The starting design is a 65-residue minibinder whose three helices and connecting loops rest against a DUF2384 domain-containing protein from Bacteroidota.

Target sequence: MLVREKQWLKLRQKLKDDFGKAPDVNAILFLIGIRELGKLKKKFTKEEKQDLMHIATCSILSVSGYYELKAVDQEGWPHWVAKKPLPVMDLIEQEDFLKDHIIRYFEEMELL

Starting binder: MTKSERIILEIKEILKAFKNGGAPFGEIHKLGKTAHKFAKENPDDKKLQKATKELQNTVSVIIIN

This is the structural model for those sequences.
Amino acid sequence: MLVREKQWLKLRQKLKDDFGKAPDVNAILFLIGIRELGKLKKKFTKEEKQDLMHIATCSILSVSGYYELKAVDQEGWPHWVAKKPLPVMDLIEQEDFLKDHIIRYFEEMELL
Amino acid sequence: MTKSERIILEIKEILKAFKNGGAPFGEIHKLGKTAHKFAKENPDDKKLQKATKELQNTVSVIIIN
């Protein structure tokens, strides 16, 4: 727990350095979704934001085999399918699970 | 052309592309990292500081909103 929180604060500081403000969990997921789409637009619709949040969740959880990328459409939108059920988790466990996968996602990005 | 001048030019070009319909996120992110690092190493370069902040604000408004 303490190690994760230090990693989380380090990640938020790094993203603050990159973008000027420290993002919360939802903003980090949105960033990941945009990165997976590959395009930054001046404005995303509410539907697009929801789709980007979903794409981000699939992307970070795919490292553990929960989702598999099936296709990228002609507009560049990735399409994921669920491969196995998520563990049963309370809200605190879900947040920790999400943070752990977000941290791993960015660590792998920095190595590439 | 100096490294500072090149970075400032790249920022201006990518912001222009962004205003005209969007821009490749990977390039924006990489440029943001480069600009931030160099701006930190050169705190008295006011043109670099302004351009770097403009790029950061453009991205952060979209992501945090």
């Amino acid at each position: 727990m303490l190690v994760r929180e230090k990693q989380w604060l380090k990640l938020r500081q790094k993203l603050k350095d990159d973008f000027g403000k420290a993002p919360d969990v939802n903003a980090i997921l949105f960033l990941i979704g945009i990165r997976e789409l590959g395009k930054l637009k001046k404005k995303f619709t509410k539907e697009e934001k929801q789709d980007l949040m979903h794409i981000a969740t699939c992307s970070i959880l795919s490292v553990s085999g929960y989702y598999e990328l099936k296709a990228v459409d002609q507009e560049g939108w990735p399409h994921w399918v669920a491969k196995k059920p998520l563990p049963v988790m309370d809200l605190i466990e879900q947040e920790d699970f999400l943070k752990d996968h977000i941290i791993r996602y960015f660590e792998e990005m920095e190595l590439l | 052309m100096t490294k500072s001048e090149r970075i400032i030019l790249e920022i201006k070009e990518i912001l222009k592309a962004f205003k005209n319909g969007g821009a490749p996120f990977g390039e924006i992110h990489k440029l943001g990292k480069t600009a931030h690092k160099f701006a930190k190493e050169n705190p008295d370069d006011k043109k670099l500081q302004k351009a770097t902040k403009e790029l950061q604000n453009t991205v952060s408004v979209i992501i945090i909103n």

All structures and binding effects described here come from calculation, not experiment.

Binder residues F18, F25, I28 and I62 gather around the target's L40, and the backbones of binder A23 and F25 hydrogen-bond to the loop that carries it. Nearby, the binder's second and third helices meet the target's D17, D18 and F19. Each mutant is made from the parent, meaning the best design so far.

The double swap A23Q and V59G is predicted to weaken binding greatly. In the parent, loop residue A23 bonds to the backbone of target L40, and V59 in helix 3 lies against target F19. The mutant has no reliable bound arrangement. Glutamine may crowd the loop, and glycine may cost both packing and helix stability, but their effects cannot be separated.

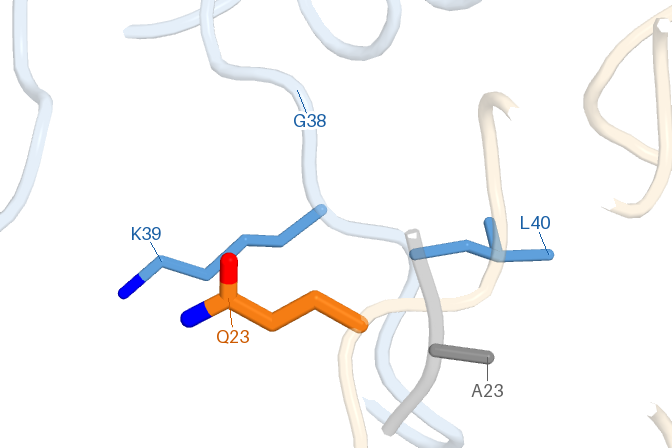
A23Q overlaid on the parent's pose, with the old side chain gray, the new one orange and target G38, K39 and L40 blue. Throughout, dashed lines are the polar contacts of just the one model drawn; the discussion ignores those that don't recur across predictions.

With I28V in helix 2, the design is predicted to bind far more tightly. Valine is one carbon smaller yet still touches target L40, while binder Q56 loses its hydrogen bond to the backbone of target D17. These contacts do not explain so large a gain. This mutant becomes the parent.

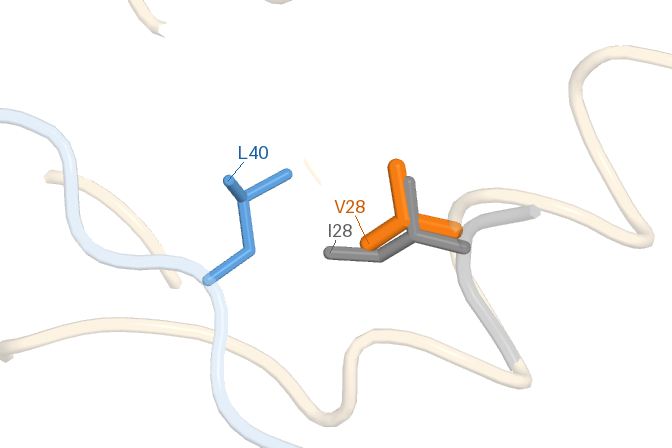
I28V beside target L40.

Pairing A23N with H29E is strongly disfavored by the calculation, which cannot place the mutant with confidence. The parent's H29, in helix 2, hydrogen-bonds to target D18, so glutamate would plausibly set one negative charge against another. Asparagine might also disturb the loop's backbone bond to target L40. Either swap could be responsible.

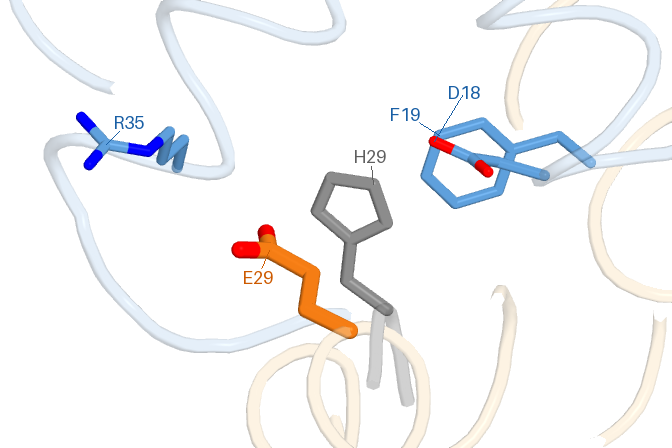
H29E overlaid on the parent's pose, near target D18, F19 and R35.

The loop swap P24E is predicted to weaken binding. Both side chains only graze target G38, so the contacts offer no explanation, and proline stays.

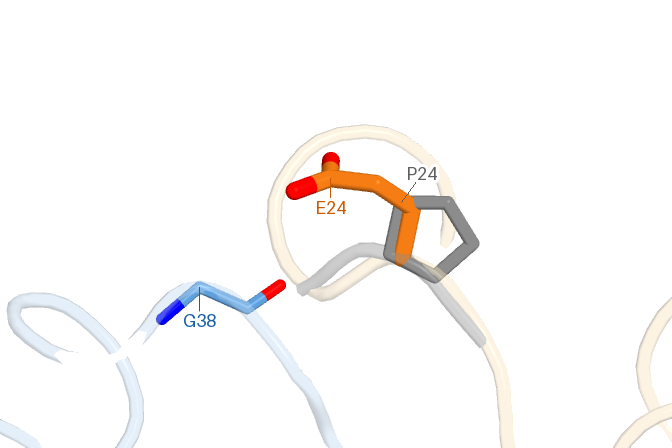
P24E beside target G38.

A mutant carrying H29M and I62V is predicted to bind more weakly. Methionine keeps contact with target F19 but gives up histidine's hydrogen bond and packing with target D18. In helix 3, valine meets the same target residues as isoleucine: L40, K42 and F44. Several neighboring contacts also rearrange, leaving the cause unclear, and neither swap is kept.

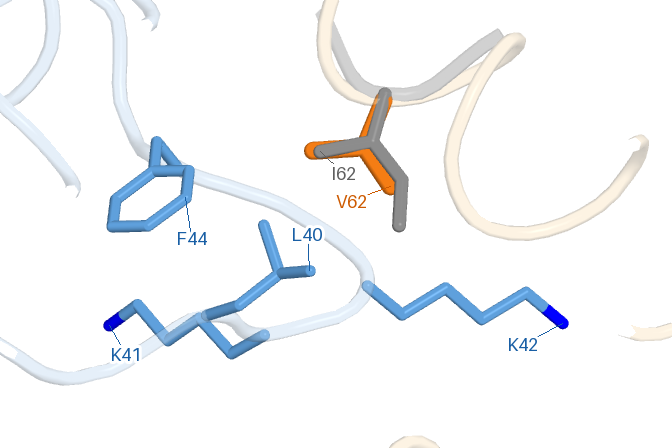
I62V among target L40, K41, K42 and F44.

The calculation favors G32L in helix 2. Glycine scarcely reaches target D17 and D18, whereas leucine lies against the ring of target F19. Binder F25 meanwhile trades contact with target F19 for L40. Added nonpolar contact and leucine's greater preference for a helix may both contribute. The swap is carried forward.

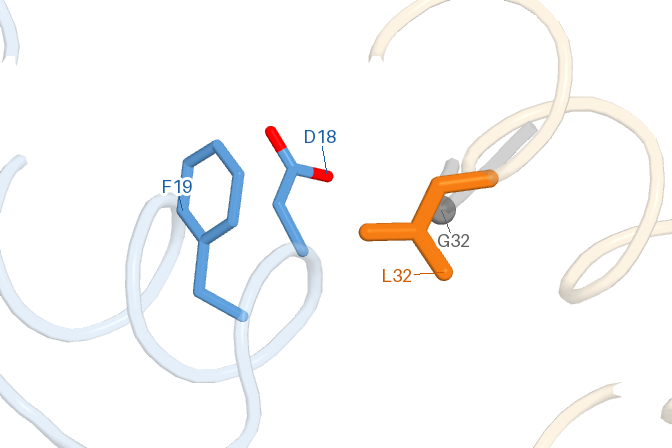
G32L beside target D18 and F19.

Together, F18I and K33R are predicted to strengthen binding. In helix 1, where the parent's phenylalanine touches only target L40, isoleucine also meets K41 and K42 and makes a backbone hydrogen bond with the latter. In helix 2, lysine's marginal contact with target D18 becomes an arginine salt bridge, joined by a hydrogen bond to the backbone of target L111, though the like charge of target K14 lies close. Either site could supply the gain, and both swaps enter the parent.

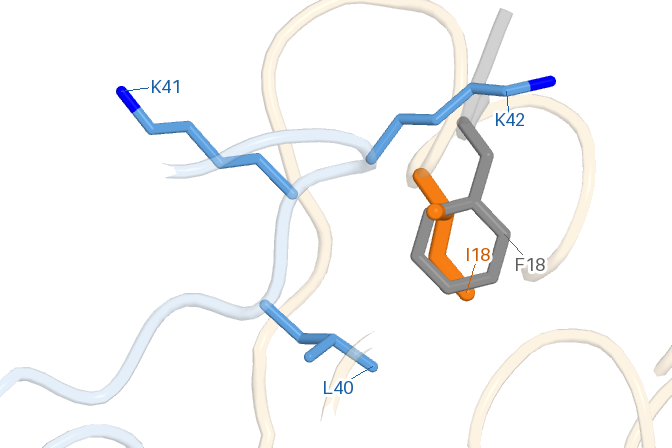
F18I beside target L40, K41 and K42.

Made alone on this parent, H29M is predicted to tighten binding and is retained. The hydrogen bond to target D18 goes, but methionine now lies along both D18 and F19, and binder F25 gains contact with target G38 and K39. The earlier mutant containing this swap had different neighbors and also carried I62V. With binder R33 now pairing with the aspartate, histidine's polar role may be dispensable.

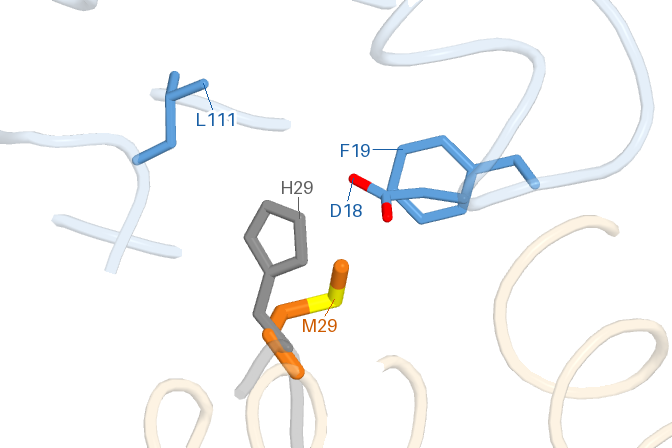
H29M near target D18, F19 and L111.

F25H, in helix 2, is disfavored by the calculation. Histidine preserves the backbone bond to target G38 but loses phenylalanine's contacts with target L31, K39 and L40, and binder I18 also parts from L40. A smaller, more polar ring seems to fill this largely nonpolar site less well.

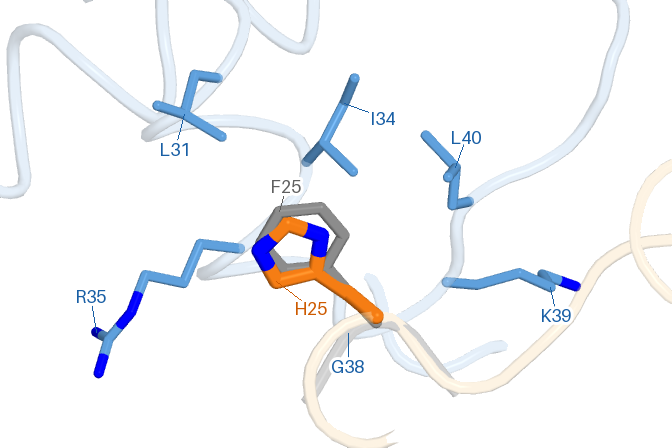
F25H among target L31, I34, R35, G38, K39 and L40.

P24H leaves predicted binding about the same. Histidine, like proline, only brushes target G38, and the parent stands. Loss of proline's rigid ring is therefore unlikely to be the whole explanation for the glutamate result.

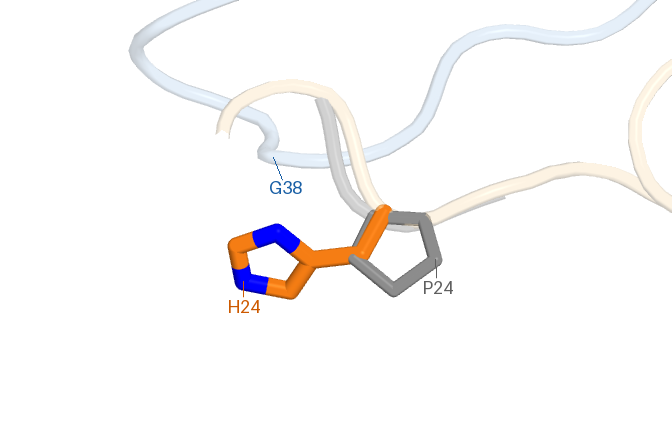
P24H beside target G38.

In helix 3, Q56K makes little difference to computed binding. Lysine stays against target F19 but lacks glutamine's hydrogen bond to the backbone of target D18, and binder H36 loses contact with that aspartate. These interactions appear to add little on balance. Glutamine remains.

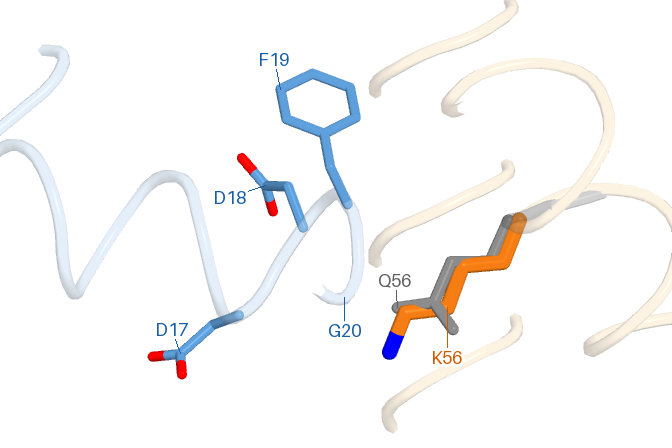
Q56K near target D17, D18, F19 and G20.

The mutant with L32Y and I63G is predicted to bind far more weakly, and no dependable model of its complex emerges. The parent's I63, in helix 3, contacts target F19 and L31, while its L32 now only skims target D18. Glycine would strip away nonpolar packing and tyrosine might be too bulky, but neither swap is tested alone.

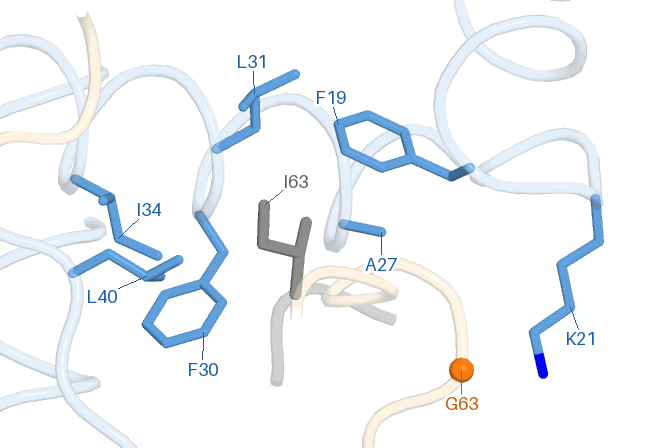
I63G overlaid on the parent's pose, with target residues including F19, A27, F30 and L31.

Combining H36L with I64N has no clear effect on predicted binding. Leucine in helix 2 touches target D18 as histidine does. Near the binder's end, asparagine keeps contact with target K21 but loses F19 and P23, while binder L32 regains target F19. Losses and gains may cancel, and the parent is unchanged.

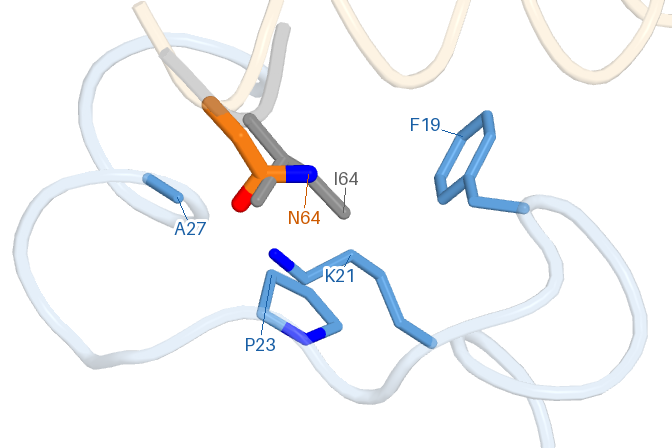
I64N near target F19, K21, P23 and A27.

The calculation is indifferent to P24S, which is not adopted. Serine has the same glancing contact with target G38 as proline, consistent with a position at the edge of the interface.

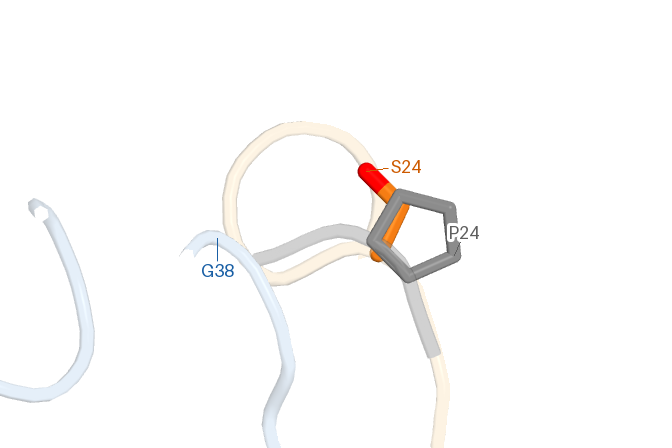
P24S beside target G38.

On its own, I62V is predicted to bind about as tightly as the parent. Valine still reaches target L40, K42 and F44, so isoleucine's extra carbon seems unnecessary, although it is kept. Neither half of the earlier H29M and I62V pair is harmful alone on a later parent, suggesting that their effects depend on context.

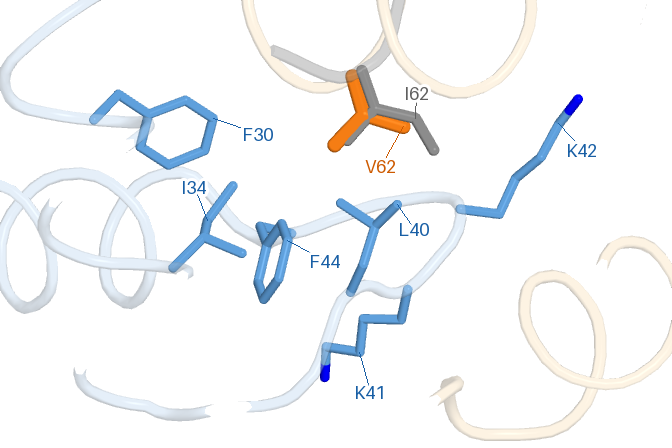
I62V among target F30, I34, L40, K41, K42 and F44.

R33H is neutral in the calculation. A hydrogen bond to target D18 replaces the salt bridge, so a polar partner may suffice without a full positive charge. The parent keeps arginine.

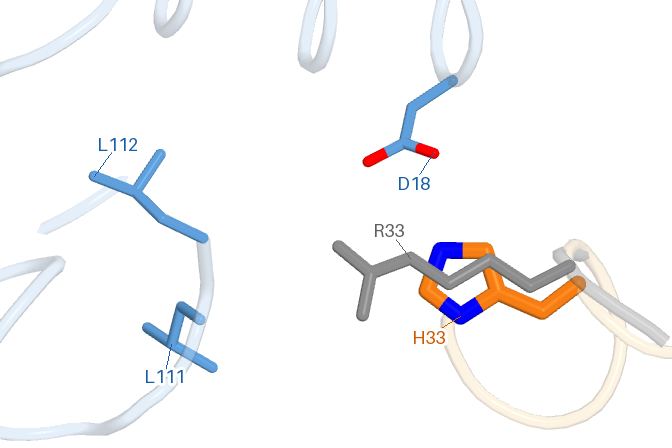
R33H near target D18, L111 and L112.

With the loop swap G22D, predicted binding holds steady. Glycine lies at the fringe of target K39, L40 and K41, and aspartate only grazes L40, against which binder A23 now also rests. The new charge forms no salt bridge with either lysine, and the swap is left out.

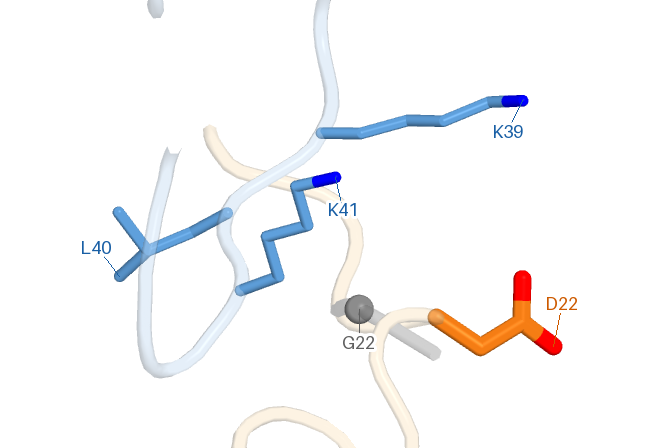
G22D near target K39, L40 and K41.

S60G in helix 3 is neither favored nor disfavored by the calculation. Serine's packing on target F19 and its hydrogen bond to that residue's backbone disappear. Binder L32 gains contact with F19 and binder Q56 bonds to the backbone of target D17, perhaps compensating. Serine stays.

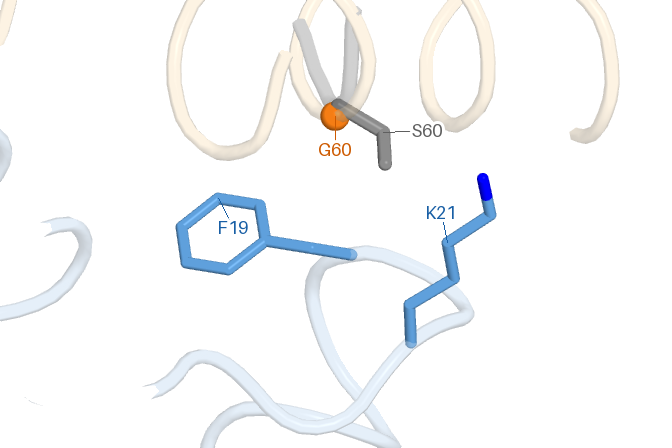
S60G beside target F19 and K21.

A23I is predicted to weaken binding. The backbone bond to target L40 survives, so the contacts do not reveal the cause. All three mutants with a larger residue here fare worse, which suggests that the loop prefers a small one, though only this mutant isolates the position.

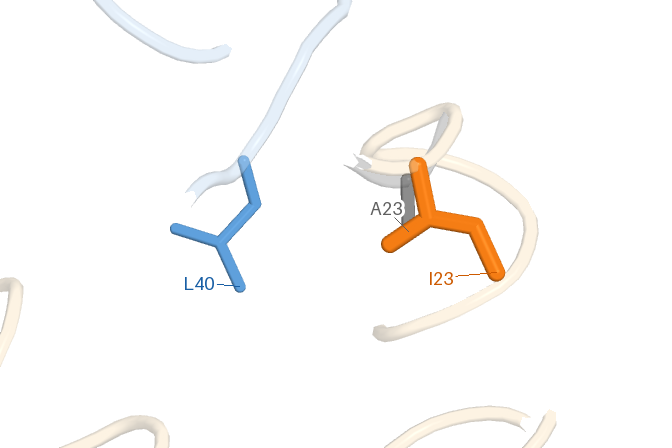
A23I beside target L40.

The best design carries F18I, I28V, H29M, G32L and K33R. It is predicted to bind far more tightly than the start, with a confidently modelled interface.

Final binder: MTKSERIILEIKEILKAIKNGGAPFGEVMKLLRTAHKFAKENPDDKKLQKATKELQNTVSVIIIN

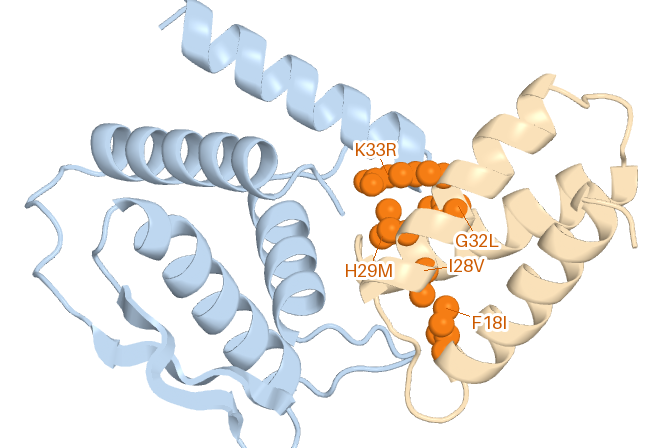
The final complex, with the target pale blue, the binder pale orange and the side chains that differ from the start as orange spheres.

The predictions favor a binder that covers two nonpolar centers on this target, L40 and F19. Around target L40, they favor branched aliphatic residues at binder positions 18, 28 and 62, with valine much preferred to isoleucine at 28 and either accepted at 62. Phenylalanine at 25 and alanine at 23 complete this side, both bonding to the target loop through their backbones. Around target F19, the favored design places M29, V59 and I63, with leucine preferred to glycine at 32. Target D18 takes a polar partner at binder position 33, where arginine and histidine serve about equally.

Binder positions 22, 36, 56, 60 and 64 tolerate the swaps tried. The calculations argue against a larger residue at 23, glutamate at 24 and histidine at 25. Glutamate at 29, tyrosine at 32 and glycine at 59 or 63 also warrant caution, although the evidence against them comes only from double mutants.